# Side-chain swaps in a minibinder for an alphaproteobacterial ubiquitin-like domain-containing protein

Target sequence: MSEHGNKTADELEREAKFLKKEIEGVDEVIRSEEKIKHDLEEREQELEEEARRERERDHDHGHDHRVRITVVVNGQPTVVEAKEDETLAEVRKKALHDTQNVAQPPENWEIKNEAGNLLDPEKRVGEYHFGKETTLFLSLKAGVAG

Starting binder: SSEEAREAFARFLRQQREILKQMPSPALRQLLRNYERLFREEPDISAGAMLRAYQVDSAVLLAQ

Predicted structure:
Amino acid sequence: MSEHGNKTADELEREAKFLKKEIEGVDEVIRSEEKIKHDLEEREQELEEEARRERERDHDHGHDHRVRITVVVNGQPTVVEAKEDETLAEVRKKALHDTQNVAQPPENWEIKNEAGNLLDPEKRVGEYHFGKETTLFLSLKAGVAG
Amino acid sequence: SSEEAREAFARFLRQQREILKQMPSPALRQLLRNYERLFREEPDISAGAMLRAYQVDSAVLLAQ
């Protein structure tokens, strides 16, 4: 079997079983989906209020204010300190370096928030009004790793 | 409600662990270990967010 090889029927069946169990896992979480959405909306509101209070407190310091962002890459968290005028692309690059995910170029990775919404890498940290305990997620774009 | 979602995710992780014992995929097993650790060490990250991220990451690995 070549290293590019066709998957055997057994391998395909095992992968199908893995995906079937993931779908069943989603079904188990679906009944809590409104609860999860409510918790995320509540947390977003709390983070926006916290960010507003922090900006009011730090108003005299200008753009030197740093934001601490937790970035999860393939389940590995790292904390990135970024200025509000840095782009999310710069945050992404730091997180990929910190977690040693450097085999793929940074632009092959998508940036998402906790709700799963895709964020724009060209926008600046300050444009998103991230709260004190913001978590972002990086994932390779579909098809890129193949 | 948040507690229920975390309990459901914990059950999901345990079931994933059993399935992955039978699959020859070190990358998927490492991914699972990462999310098990994330779940334990970052209680403020929502279970839904972790599940969504895991599904994307595992799908990327399966496509390889």

None of these binders was made or tested; all structures and binding effects are predictions.

## I19V

Checked in silico, I19V looked like a wash, so the starting design remained the template, the best binder so far. Ile19, in binder helix 1, had rested against the target's Phe18 and Lys21. Valine is one carbon shorter, but this candidate could not be placed reliably, leaving its contacts unknown.

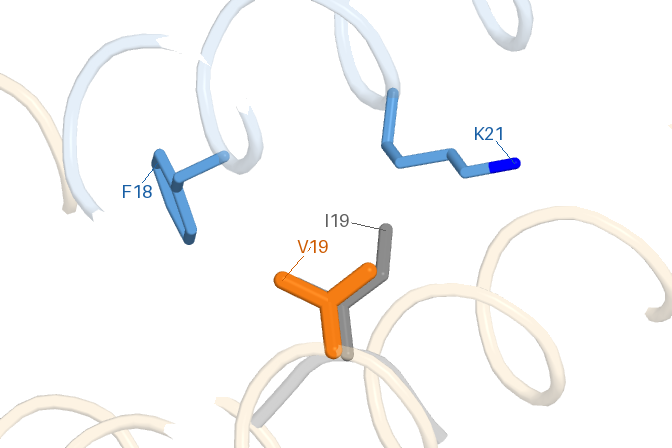
I19V beside target Phe18 and Lys21, with the old side chain gray, the new one orange and target residues blue. The close-ups each come from a single predicted structure, whose polar contacts are dashed; some don't hold up in repeat predictions, and the text doesn't count them.

## D44Q and Y54G

Together, D44Q and Y54G weakened the predicted interaction. Binder loop residue Asp44 had sat near the like-charged target Glu133, while Tyr54 in helix 3 grazed target Phe18 and Glu22. Glutamine removes that repulsion, but glycine gives up a ring and tends to destabilize helices, which may have cost more. No dependable pose emerged, and neither swap was tested alone.

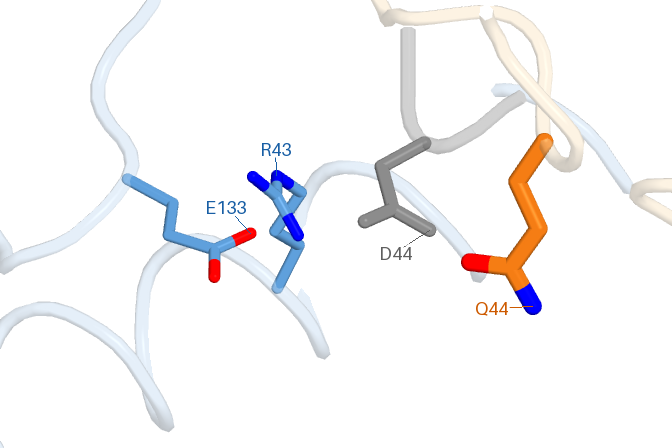
D44Q laid onto the template's pose, near target Arg43 and Glu133.

## N34Q

Calculations indicated that N34Q disfavored complex formation. Asn34, in binder helix 2, had hydrogen-bonded to the backbone of target Asn74 and lain against Gly75 and Gln76. Glutamine carries the same amide one carbon farther out, perhaps too far for that bond, though the candidate's pose was uncertain.

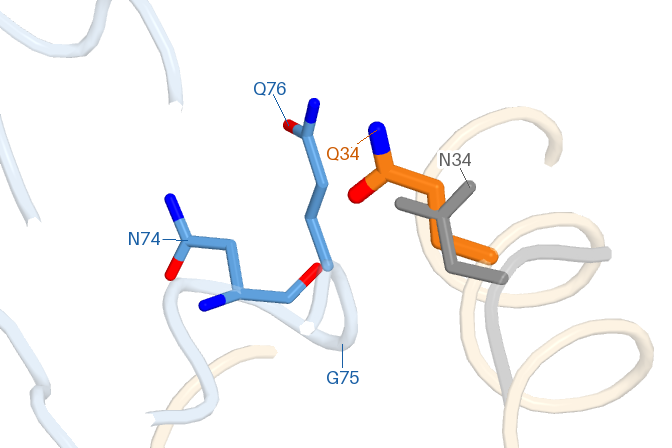
N34Q beside target Asn74, Gly75 and Gln76.

## N34K

With N34K, predicted affinity fell, and the pose was again unresolved. Lysine can donate hydrogen bonds, but it is long, flexible and charged. Taken with glutamine, it suggested that the target's Asn74 backbone suits a short polar partner.

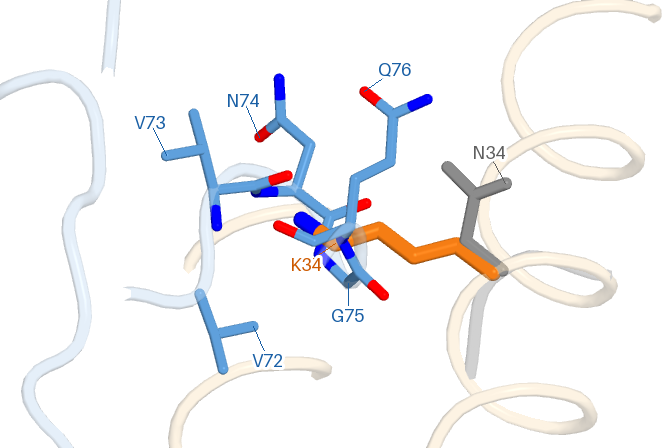
N34K laid onto the template's pose, along target Val72 to Gln76.

## D44G and V56A

After D44G and V56A, the binder showed a predicted gain in affinity and became the new template. Gly44 made no lasting target contact, ending the charge conflict with Glu133. In helix 3, Ala56 only brushed target Ser139, where valine had sat snugly. Binder Ile45 picked up target Phe137 and binder Gln55 reached Val26, while binder Ala5 left Ile36. Less repulsion or less bulk may have let the binder settle, but the swaps could not be credited separately.

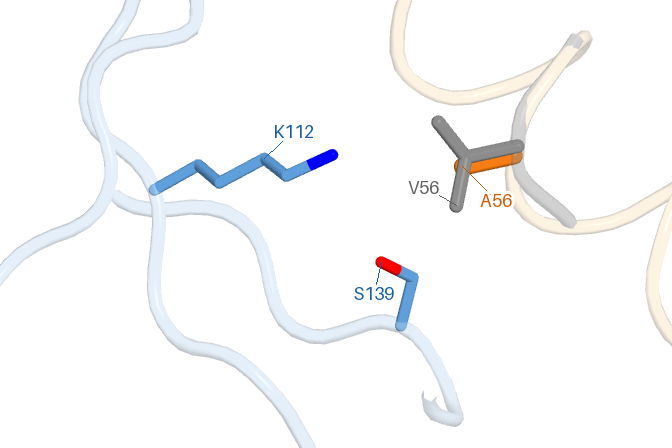
V56A beside target Lys112 and Ser139.

## V60L

In silico, V60L looked like a downgrade. Both valine and leucine at this helix 3 position lay against target Leu140, so the contacts did not explain the loss. The larger side chain may simply have fitted less comfortably.

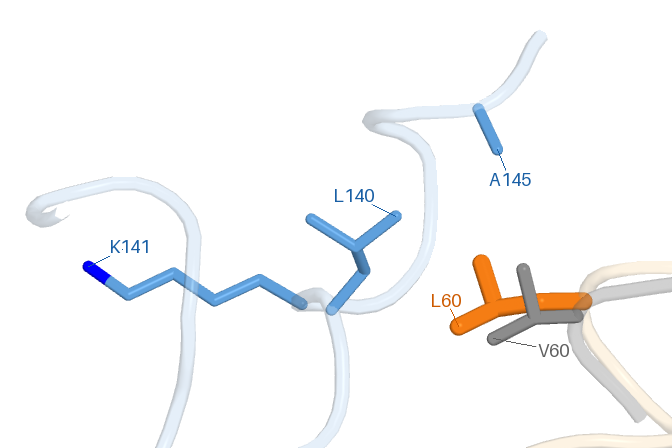
V60L beside target Leu140, Lys141 and Ala145.

## Q16N and Y54H

The pairing of Q16N and Y54H greatly weakened the modelled interaction and left no trustworthy pose. Binder Gln16, in helix 1, had leaned on target Phe18, and Tyr54 had skimmed Phe18 and Glu22. Both replacements are smaller, and asparagine suits helices less well than glutamine, so either swap could have loosened the hold on this patch.

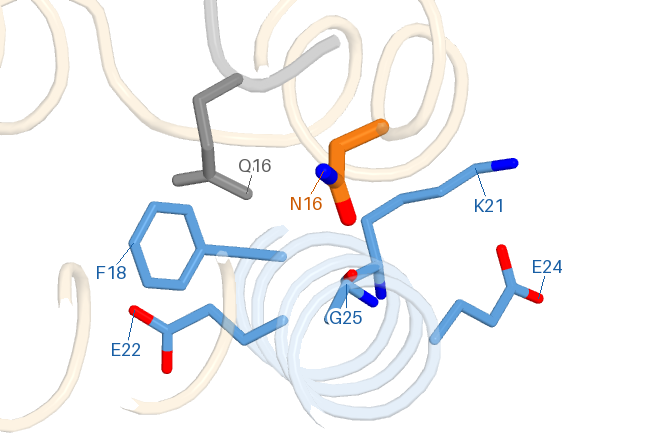
Q16N laid onto the template's pose, near target Phe18, Lys21, Glu22 and Gly25.

## L62R

Calculations indicated that L62R strongly favored complex formation, and it joined the template. Leu62, near the end of binder helix 3, had nestled against target Phe18 and Leu19, whereas arginine held no persistent contact.

Helix 1 changed partners too. Binder Phe12 traded target Gly25 for Val26, Gln16 left Phe18 to hydrogen-bond with Glu22, and Leu20 also left Phe18. The benefit was therefore probably indirect: a charged residue content in solvent may have freed the binder to sit better against the target helix.

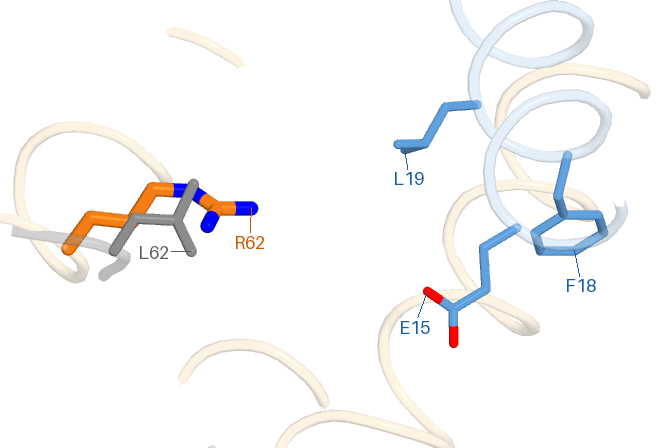
L62R near target Glu15, Phe18 and Leu19.

## F9L and N34I

With F9L and N34I, expected affinity dropped sharply, and the binder's placement became unreliable. Binder Phe9, in helix 1, had only glanced target Val29. Isoleucine's side chain cannot supply Asn34's hydrogen bond to the target's Asn74 backbone. That fitted the earlier losses at position 34, although F9L may have contributed.

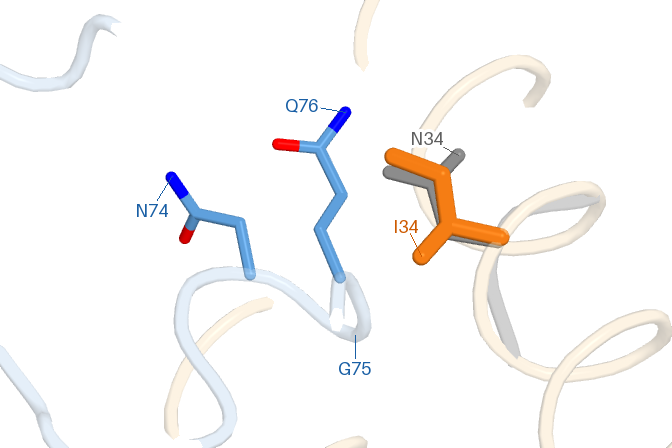
N34I laid onto the template's pose, near target Asn74, Gly75 and Gln76.

## L38H

After L38H, the binder showed a large predicted loss in affinity. Leu38, in binder helix 2, had covered Val72 and Pro77 on the target's strands. A flat, polar imidazole is plausibly a poor match for that nonpolar patch, though no credible pose was available to confirm it.

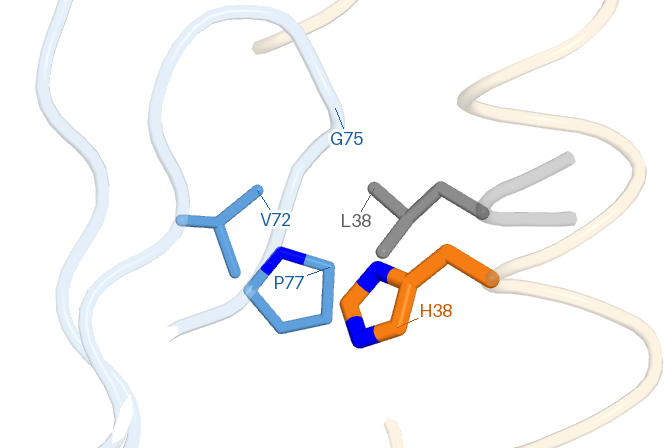
L38H beside target Val72, Gly75 and Pro77.

## F12I and L38Y

Checked computationally, F12I with L38Y looked like a major downgrade. Binder Tyr38 still met target Val72 and Pro77, but Ile12 contacted Val29 in place of phenylalanine's partner, Val26. The pose moved, breaking binder Arg11's salt bridge to Glu28, Gln16's hydrogen bond to Glu22 and Ala8's contact with Glu28. Either the lost ring at 12 or the added bulk at 38 could have displaced helix 1.

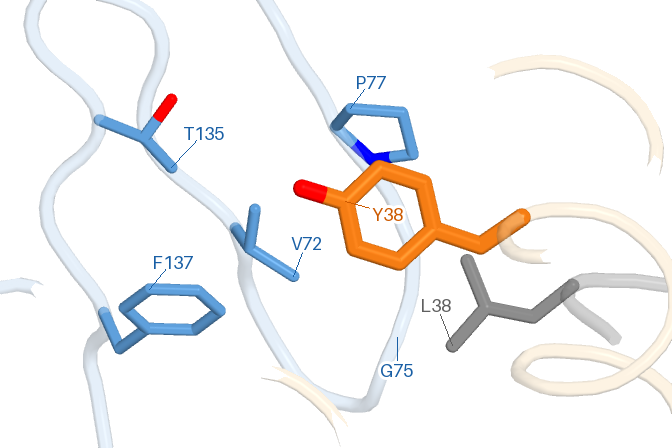
L38Y among target Val72, Gly75, Pro77, Thr135 and Phe137.

## S46P

S46P strengthened the predicted interaction and was carried into the template. Ser46, in the binder loop before helix 3, had made only slight contact with target Glu114, while proline settled against it. The ring offers nonpolar surface to glutamate's carbon stem and restricts the backbone, and both may have helped.

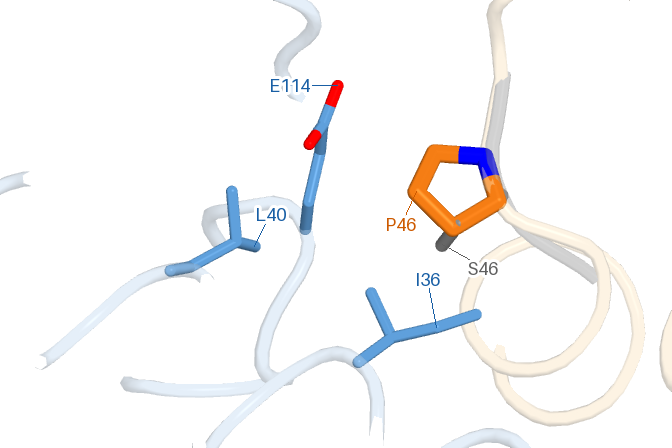
S46P near target Ile36, Leu40 and Glu114.

## A8G and D57E

Calculations indicated that A8G with D57E disfavored complex formation. Binder Ala8, in helix 1, had fitted against target Glu28 and Val29, contacts that glycine could not hold. In helix 3, Asp57 had lightly touched Asn74, Gly75, Leu138 and Ser139, and glutamate pressed against Ser139. Binder Ile45 lost target Phe137, and Val60 lost Leu140. The missing methyl, the longer acid or both may have unsettled the fit.

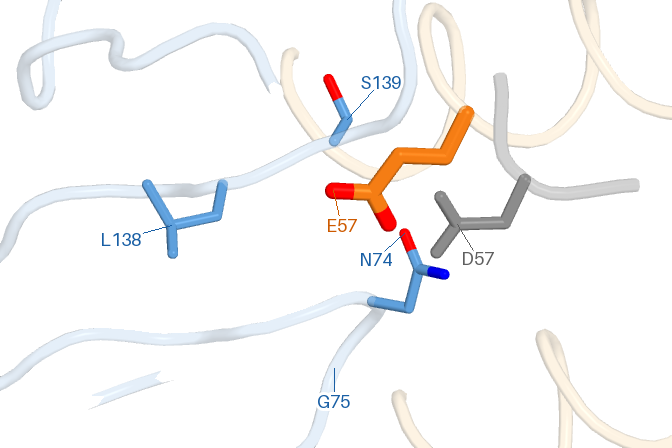
D57E near target Asn74, Gly75, Leu138 and Ser139.

## Q22E and V60I

With Q22E and V60I, predicted affinity fell steeply. Binder Glu22, in helix 1, reached target Phe18, where glutamine had had no regular partner, and Ile60 kept valine's contact with Leu140. The contacts offered no clear cause. A charge beside a nonpolar ring may have been costly, as may extra bulk at 60, echoing V60L.

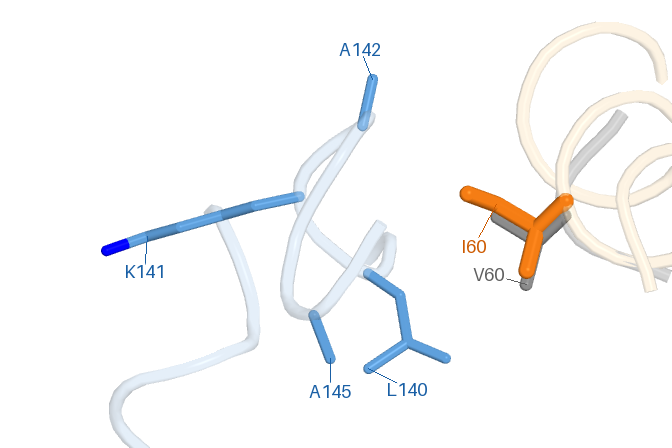
V60I beside target Leu140, Lys141, Ala142 and Ala145.

## P46T

After P46T, the binder showed a predicted loss in affinity. Threonine, like serine before it, only grazed target Glu114. The binder also shifted, and its Phe12 left target Val26. This supported the inference that proline's shape and stiffness mattered in this loop.

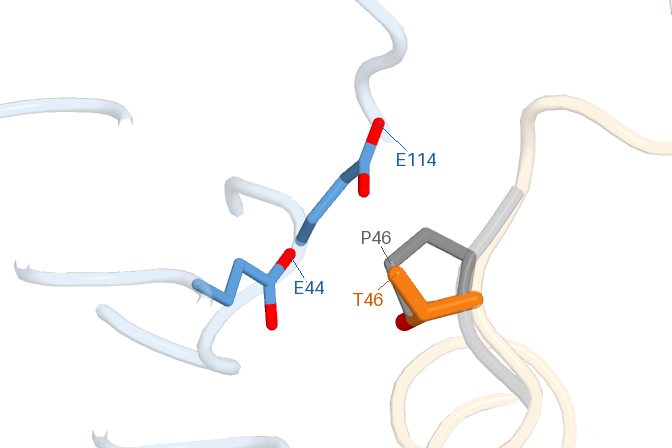
P46T near target Glu44 and Glu114, with the template laid onto the new pose.

## E42N

In silico, E42N looked about even, and the template was kept. Glutamate and asparagine alike only skirted target Pro77 from this binder loop, so the charge appeared to matter little. Binder Phe12 lost Val26 here too, without an evident penalty.

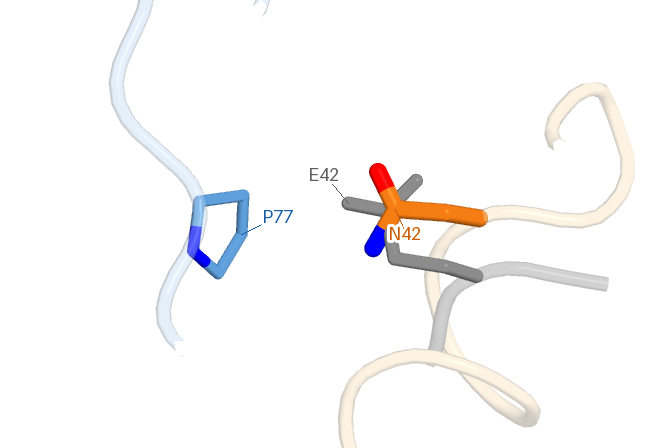
E42N beside target Pro77.

## The design with D44G, S46P, V56A and L62R

The best design carried these four swaps. It was predicted to bind far better than the start, with a confidently modelled interface.

Final binder: SSEEAREAFARFLRQQREILKQMPSPALRQLLRNYERLFREEPGIPAGAMLRAYQADSAVLRAQ

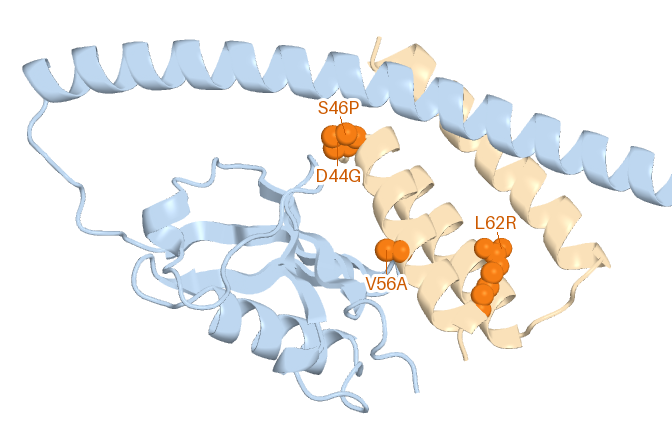
The final complex, with the target pale blue, the binder pale orange and side chains that differ from the start as orange spheres.

## What this target wants

Along the target's helix, the predictions favored keeping binder Ala8, Phe12 and Leu51 as nonpolar cover for Val26 and Val29. Beside them, Arg11 supplied a positive charge for target Glu28, and Gln16 a hydrogen bond for Glu22. Positions 8, 12 and 16 were only changed in pairs of swaps, and 11 and 51 never, so their requirements remained less certain.

Around the target's Asn74 loop, flanked by binder Leu31 and Tyr35, the predictions favored a short amide at 34 and aliphatic leucine at 38, over Val72 and Pro77. Binder Ile45, Ala49 and Ala53 gave target Phe137 nonpolar partners, and compact Val60 met Leu140. At target Glu114, proline was preferred at 46, with binder Arg52 hydrogen-bonding to the backbone.

Elsewhere, the models favored glycine at 44 together with alanine at 56, and arginine over leucine at 62 despite the contacts given up. They argued against longer or nonpolar residues at 34, polar rings at 38, extra bulk at 60, and serine or threonine at 46.